The target is a SpoU-type tRNA/rRNA methyltransferase domain-containing protein from unclassified bacteria.

Target sequence: MKLSFVLVSPARAANVGAAARAIKTQGFSELIVVNSQAHREEEAAWVACGAEDILANIREVASLEELREEFELMVATTARERGSPRHYLSPAELGEQLSHQQEQVKRTAIVFGCEASGLSNADLSICDLLSYVPGGLRPFQRKVQREPTALYL

Starting nanobody (VHH), numbered sequentially along the chain: QVQLVETGGGLVQAGGSLRLSCAASGRTFRRLAMAWFRQAPGTEREFVALINVLNSTNYADSVKGRFVISRDNDKNMAYLQMNSLKSEDTAIYYCGALKFGSGGGPVGADDIDYWGQGTQVTVSS

Predicted complex (target, then binder):
């Protein structure tokens, strides 16, 4: 089973660079940006430090909907609990559940929203599951250096 | 649009078994969490079982160990195997589906996006 990471409308080059470093540290390599070119700024490369190959290979797409048929599973992340009574998965719970589905689910996308507002309701409606990740992209910047399970990354 | 049709209800003696089936229309079945609820006269619909898109399951305490939920994505079917039936299990059983967001924990009736019409299960003593 293959994980790809998707940043929707990232505004800050530093956050894209941090994401690239984070996924490489966890042994992943595929990063996709939606509706943004922030990864082309020099600061992304400075922050990526050792993950420049991931930045160089970033796929750019115009909308999250363009990815819908490429992945059997799309998991939206949220930095805050929404007012839904539905159960959210922690990154650890998601990883455990995915480990039981390796034959059915070949490609999974983990989808992060922009720094200020997260994922729109339209983007959420495209996804299949929600995962609760406190701090959104901020755990990438602080925790990924030493906390491989903090985000399931 | 998703339509759900339950089959397999009927009359069964206490201690017996019954298997309910839920046929779903549409090509999005694999992206649905599937649930069973039941309603006895004079009560609200109560949660029975759920299976999410990753096959994680959850059961109400009253049925745990006796009922088994399953799904077959190739046939667009969800199932509820009911064993060791008791008179307290007598109810209309409803199949429900959720479009996204279920991690496999318990859900309420308000979380269900699509409902079937229900099938009667009657357990005689």
């Amino acid at each position: 089973m293959k994980l790809s990471f998707v940043l929707v409308s990232p505004a800050r080059a530093a956050n894209v660079g941090a994401a690239a470093r984070a996924i490489k540290t966890q042994g992943f390599s595929e990063l996709i940006v939606v509706n943004s070119q922030a990864h082309r700024e020099e600061e992304a490369a400075w922050v990526a430090c050792g993950a420049e190959d991931i930045l160089a290979n970033i796929r750019e797409v115009a909308s999250l909907e363009e990815l819908r048929e490429e992945f059997e599973l799309m998991v939206a992340t949220t930095a805050r609990e929404r007012g839904s009574p539905r159960h959210y998965l922690s990154p650890a719970e998601l990883g455990e559940q995915l480990s039981h589905q390796q034959e059915q689910v070949k490609r999974t996308a983990i989808v992060f929203g922009c720094e200020a507002s997260g994922l729109s309701n339209a983007d959420l409606s495209i996804c299949d599951l929600l995962s609760y990740v406190p701090g959104g992209l901020r755990p990438f910047q602080r925790k990924v250096q030493r906390e491989p399970t903090a985000l399931y990354l | 649009q998703v339509q759900l049709v339950e089959t397999g209800g009927g009359l069964v003696q206490a201690g017996g078994s019954l298997r309910l089936s839920c046929a779903a229309s549409g090509r999005t079945f694999r992206r649905l969490a599937m649930a069973w609820f039941r309603q006895a006269p004079g009560t609200e619909r109560e949660f029975v079982a759920l299976i999410n898109v990753l096959n994680s399951t959850n059961y109400a305490d009253s049925v745990k160990g006796r009922f088994v939920i399953s799904r077959d994505n190739d046939k667009n079917m969800a199932y509820l195997q009911m064993n060791s039936l008791k008179s307290e299990d007598t109810a209309i059983y409803y199949c429900g589906a959720l479009k996204f967001g279920s991690g496999g924990g318990p859900v309420g009736a308000d979380d269900i996006d699509y409902w079937g019409q229900g099938t009667q299960v009657t357990v005689s003593s």

All structures are predicted, and computation rather than measurement decides whether a substitution strengthens binding, weakens it or leaves it unchanged.

## Round 1: F100R

F100R, in the binder's CDR3, outperforms the starting design in silico. Phe100 rests against target Asp128, whereas Arg100 lies against target Leu124 and Leu130. Elsewhere, binder Arg31 gains a hydrogen bond to the backbone of target Phe71, and binder Asp111 forms a salt bridge with target Arg86, so the benefit may be partly indirect. This variant becomes the template, the design on which further substitutions are made.

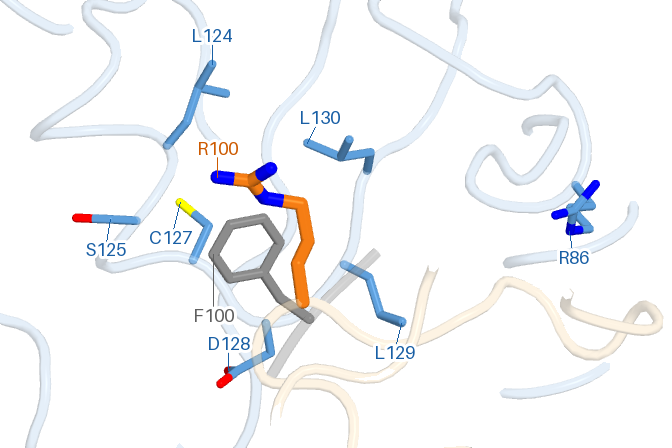
F100R near target Leu124, Asp128 and Leu130, with the old side chain in gray, the new one in orange and target residues in blue. Dashes in these pictures mark polar contacts in a single prediction; the text counts only contacts that most of the models share.

## Round 2: L98I and G108N

With L98I and G108N in CDR3, the design underperforms the template in silico. Binder residue 98 only grazes target His87 as either leucine or isoleucine, and Asn108 gives up the glycine's marginal contact with target Arg86. A backbone hydrogen bond between binder Gly101 and target Asp128 also disappears, suggesting a disturbed loop. Neither substitution is kept.

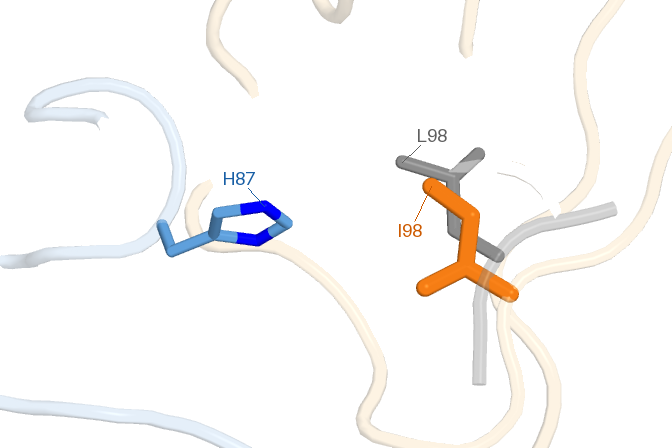
L98I beside target His87.

## Round 3: V53M

The CDR2 substitution V53M performs about level with the template in silico. Val53 contacts target Leu129, while the longer methionine reaches target Leu73 and Asp128 instead. One patch of packing appears to be traded for another of similar value, and the template retains valine.

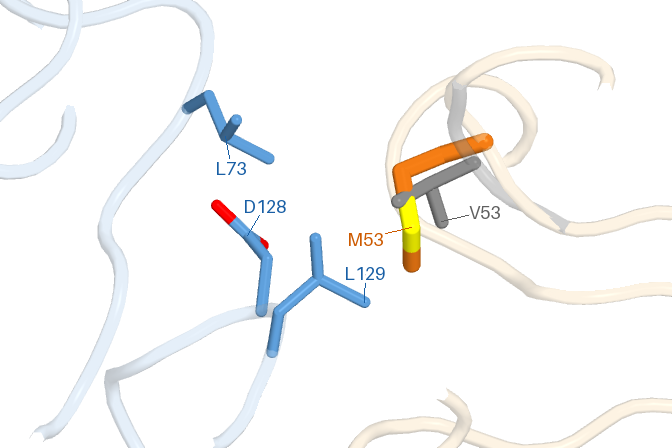
V53M with target Leu73, Asp128 and Leu129.

## Round 4: G104Y

G104Y, in CDR3, underperforms by a wide margin in silico. Gly104 has no stable contact with the target, yet the tyrosine variant cannot be placed on it reliably. Lost contacts do not explain this, although the loop may need glycine's small size or backbone freedom. The template is unchanged.

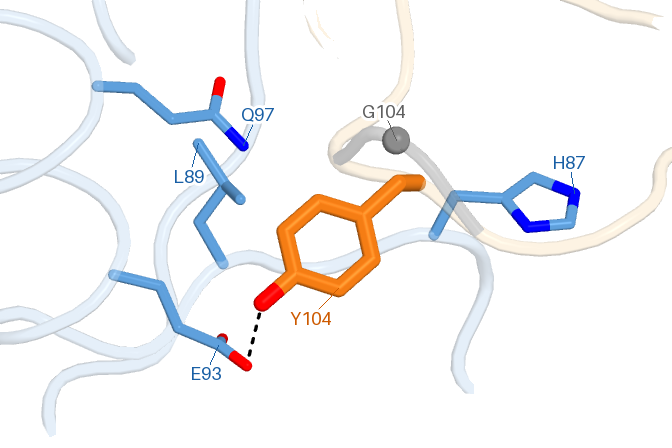
G104Y with target His87, Leu89, Glu93 and Gln97.

## Round 5: R100F and G101A

Together, the CDR3 substitutions R100F and G101A greatly outperform the template in silico. Arg100 contacts target Leu124 and Leu130, while the restored phenylalanine also covers target Cys127, Asp128 and Leu129 and hydrogen-bonds through its backbone to target His87. Ala101 loses the glycine's backbone bond to target Asp128 and only brushes target Arg86, His87 and Leu129. Binder Lys99 now leans on target Ser125 and bonds to the backbone there and at Cys127, while binder Arg30 and Arg31 lose their hydrogen bonds to the target backbone.

This variant becomes the template. It differs from the starting design only by G101A, so alanine probably helps by shaping the loop and letting phenylalanine seat more fully on a largely hydrophobic patch.

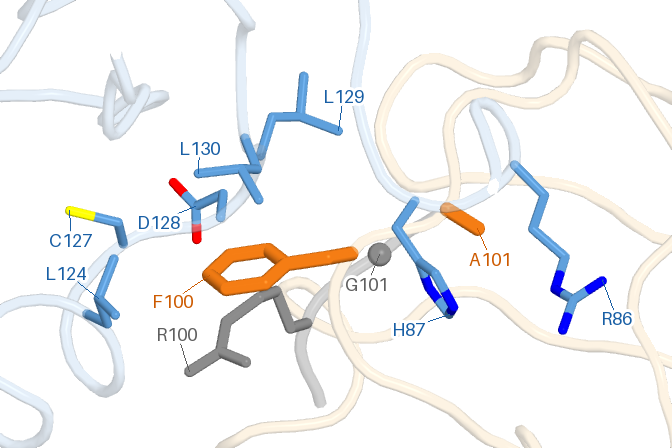
R100F and G101A with target Arg86, His87, Leu124 and Cys127 through Leu130.

## Round 6: S102Y and P106N

Introducing S102Y and P106N into CDR3 gives a design that underperforms heavily in silico. In the template, Ser102 hydrogen-bonds to target Gln97 and the backbone of target Pro85 and Arg86, and sits against target Leu89. Pro106 merely skims target Arg86. The variant has no dependable binding geometry and is dropped. Tyrosine may be too large for the serine's site, though losing proline's rigidity could also contribute.

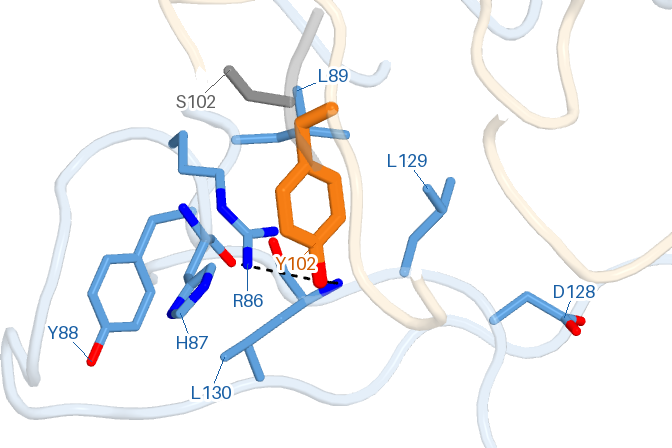
S102Y with target Arg86 through Leu89 and Asp128 through Leu130.

## Round 7: F100L

In silico, the CDR3 substitution F100L greatly underperforms the template. Leucine still meets target Leu124, Cys127, Leu129 and Leu130, but loses the contact with Asp128 and the hydrogen bond to His87. Binder Lys99 and Ser102 also lose hydrogen bonds to the target backbone. Hydrophobicity alone seems insufficient, and the aromatic ring may hold neighboring loop residues in position. Phe100 stays.

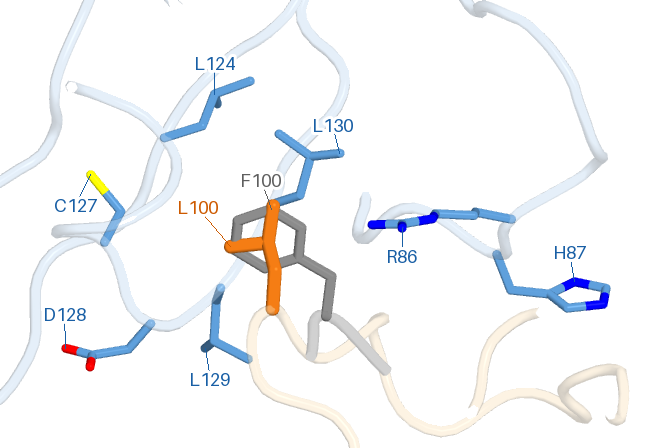
F100L among target His87, Leu124 and Cys127 through Leu130.

## Round 8: K99L and A101R

The CDR3 pair K99L and A101R underperforms sharply in silico and is not adopted. No reliable complex is predicted. A leucine side chain cannot reproduce the hydrogen bonds from Lys99 to the backbone of target Ser125 and Cys127. Arginine at binder position 101 would also put bulk and positive charge where alanine lies close to target Arg86. Either effect could be responsible.

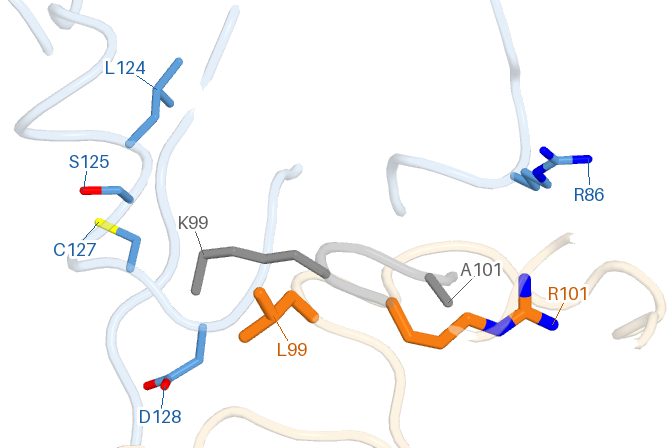
K99L and A101R with target Arg86, Ser125, Cys127 and Asp128.

## Round 9: G105H and G108E

A design carrying G105H and G108E in CDR3 outperforms the template in silico. Gly105 has no persistent contact, and Gly108 only grazes target Arg86. His105 now rests against target Pro85 and Arg86, while Glu108 lies along that arginine and forms a salt bridge with it. Added packing and complementary charge plausibly explain the gain, though their shares cannot be separated. Both substitutions enter the template.

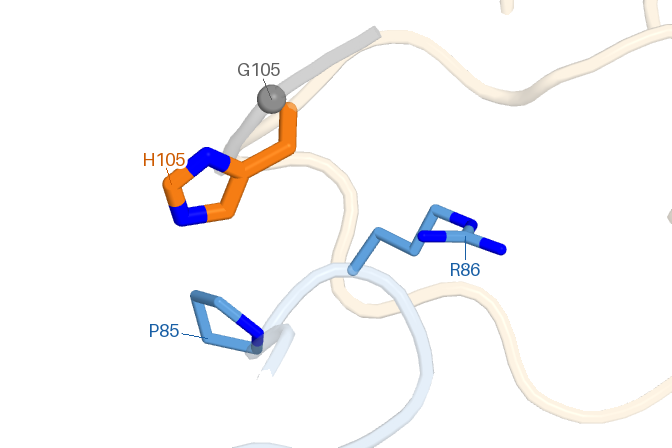
G105H beside target Pro85 and Arg86.

## Round 10: V53L and D111E

V53L in CDR2, combined with D111E in CDR3, underperforms by a large margin in silico. Leu53 keeps the valine's contact with target Leu129 and adds target Leu73 and Asp128. Glu111 preserves the aspartate's interactions with target Arg86 and His87, and the backbone of binder Pro106 gains a hydrogen bond to that arginine. However, binder Lys99, Phe100 and Ser102 lose packing against target Ser125, Leu124 and Arg86, respectively. The longer side chains may nudge CDR3 out of its fit, and neither is kept.

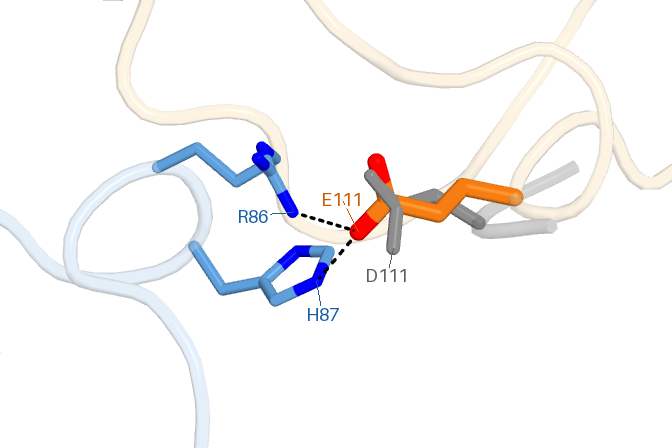
D111E beside target Arg86 and His87.

## Round 11: R31Y

The CDR1 substitution R31Y strongly underperforms in silico. Arg31 forms a salt bridge with target Asp128 and lies against target Arg68 despite their like charges. Tyr31 instead contacts target Leu73, Asp128 and Leu129 and hydrogen-bonds to the backbone of target Glu72, with the nanobody docked differently. The salt bridge may help set the binding orientation, and the template keeps arginine.

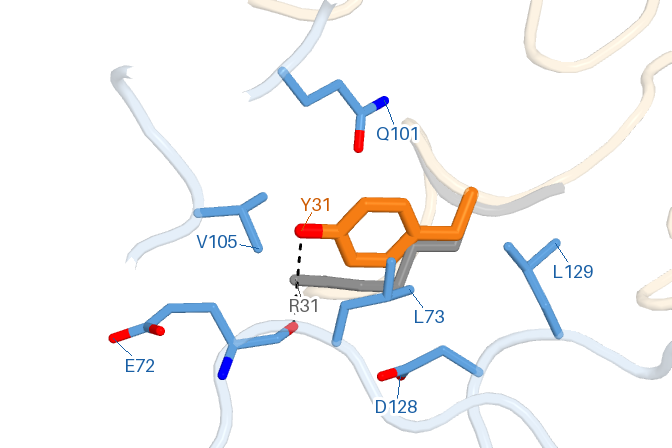
R31Y near target Glu72, Leu73, Asp128 and Leu129, with the old binder superimposed on the new pose.

## Round 12: A101G and S102G

With A101G and S102G in CDR3, the variant greatly underperforms in silico. Gly101 loses the alanine's light contacts, and Gly102 lacks the serine's hydrogen bonds to target Pro85, Arg86 and Gln97. Binder Phe100, His105 and Asp111 also lose interactions with the target's Pro85 to His87 segment, although binder Ser56 gains a hydrogen bond to target Gln97. The added glycines probably make the loop too flexible as well as removing a useful hydroxyl. The template stands.

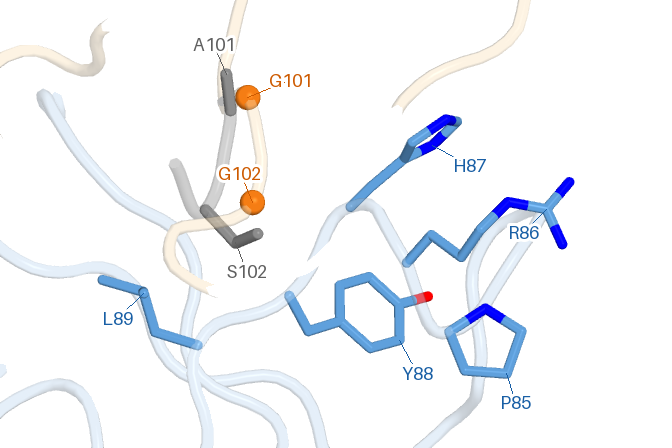
A101G and S102G along target Pro85 through Leu89.

## Round 13: N55G and F100G

Pairing N55G in CDR2 with F100G in CDR3 yields a design that underperforms severely in silico. Gly55 loses the asparagine's hydrogen bond to target Gln101, and Gly100 only skims the patch that phenylalanine covers. The nanobody shifts, with binder Arg31 and Ser56 gaining hydrogen bonds while binder Lys99 and Ser102 lose some of theirs. Loss of the ring is a likely contributor, given round 7, but its effect is not isolated here. Both substitutions are discarded.

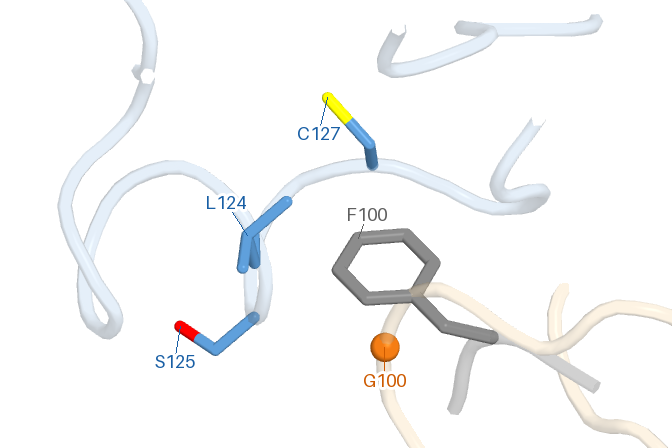
F100G near target Leu124, Ser125 and Cys127, with the old binder overlaid on the new pose.

## Round 14: L54M

L54M, in CDR2, underperforms the template by a wide margin in silico. Both side chains contact target Leu73, Gln97, Leu98, Gln101 and Leu129, and the backbone hydrogen bond to target Gln101 persists. The contacts therefore do not explain the result, although branched leucine may fit this pocket better than flexible methionine. Leu54 is retained.

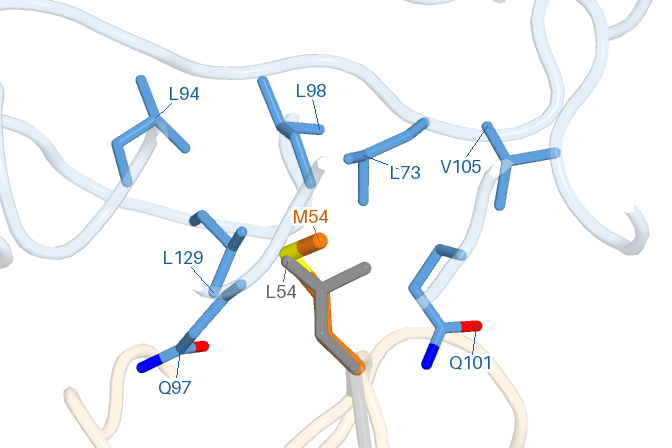
L54M among target Leu73, Gln97, Leu98, Gln101 and Leu129.

## Round 15: R31N and F100T

In silico, R31N in CDR1 with F100T in CDR3 underperforms heavily. The variant cannot be positioned with confidence and is set aside. Neutral asparagine cannot replace the salt bridge from Arg31 to target Asp128, and threonine offers much less surface than Phe100 to target Leu124, Leu129 and Leu130. Rounds 7 and 11 suggest that both losses matter.

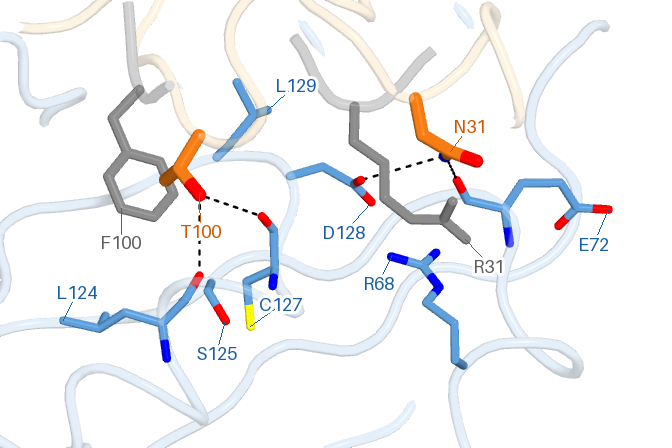
R31N and F100T with target Arg68, Leu124, Asp128 and Leu129.

## Round 16: R31P and L54T

The combination of R31P in CDR1 and L54T in CDR2 greatly underperforms in silico, and its placement on the target is uncertain. Proline removes the charge that pairs with target Asp128 and restricts the backbone. Threonine is smaller and more polar than leucine, so it probably suits the pocket around target Leu73, Leu98 and Leu129 poorly. Neither substitution is carried forward.

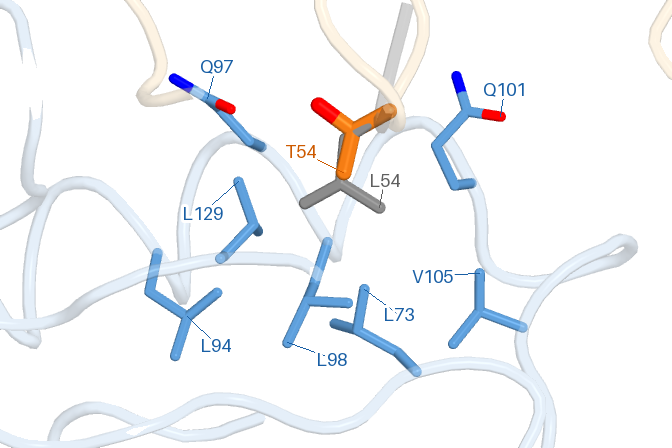
L54T near target Leu73, Leu98, Gln101 and Leu129, with the variant superimposed on the earlier design's pose.

## Round 17: N52S and N55H

N52S and N55H, both in CDR2, strongly underperform in silico. Asn52 and Asn55 hydrogen-bond to target Gln97 and Gln101, respectively. The shorter Ser52 scarcely reaches its glutamine, and His55 rests against its partner without a hydrogen bond. Binder Ser102 also loses packing against target Arg86. Amide side chains appear well matched to these glutamines, and the template keeps both.

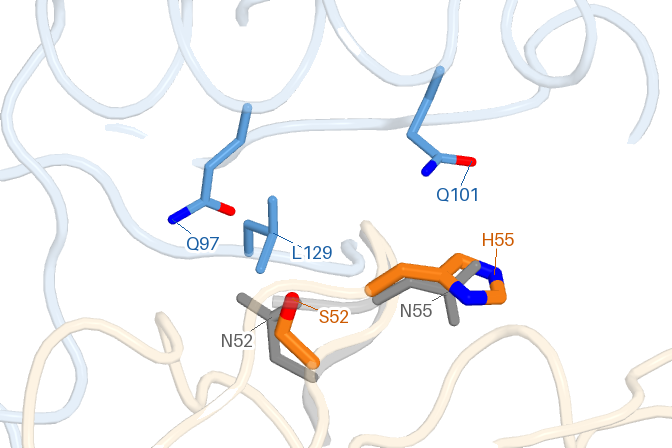
N52S and N55H with target Gln97, Gln101 and Leu129.

## Best design and what the predictions favor

The best design is the template from round 9, which greatly outperforms the starting nanobody in silico and has a confidently predicted interface. It carries G101A, G105H and G108E, with the original phenylalanine restored at position 100.

Final sequence: QVQLVETGGGLVQAGGSLRLSCAASGRTFRRLAMAWFRQAPGTEREFVALINVLNSTNYADSVKGRFVISRDNDKNMAYLQMNSLKSEDTAIYYCGALKFASGGHPVEADDIDYWGQGTQVTVSS

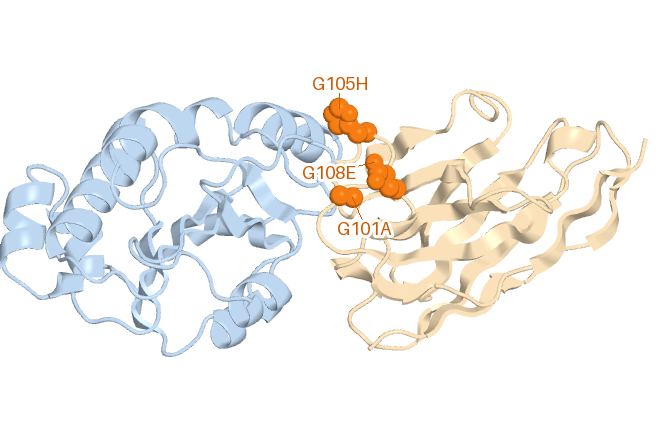
The whole final complex, with the target in pale blue, the binder in pale orange and side chains that differ from the start as orange spheres.

The predictions favor a binder with closely fitted hydrophobic anchors. Binder Phe100 covers target Leu124 and Cys127 through Leu130, and binder Leu54 occupies the pocket lined by target Leu73, Leu98 and Leu129. Shape appears to matter at both, since even F100L and L54M carry large predicted penalties. Binder position 53 is more permissive, accepting valine or methionine.

Around these anchors, the predictions favor complementary charges and hydrogen bonds. Binder Arg31 pairs with target Asp128, while acidic binder residues Glu108 and Asp111 pair with target Arg86, with binder His105 packed alongside. Binder Lys99 and Ser102 bond to the target backbone, and the amides of binder Asn52 and Asn55 meet target Gln97 and Gln101.

Within CDR3, the predictions also favor small residues that make little contact themselves, namely alanine at 101 and glycine at 104. They argue against tyrosine at 104 and against removing the positive charge at binder position 31. On the less direct evidence of paired substitutions, they also disfavor bulky residues or added glycines at binder positions 101 and 102, lengthening positions 53 and 111 together, and replacing both CDR2 asparagines.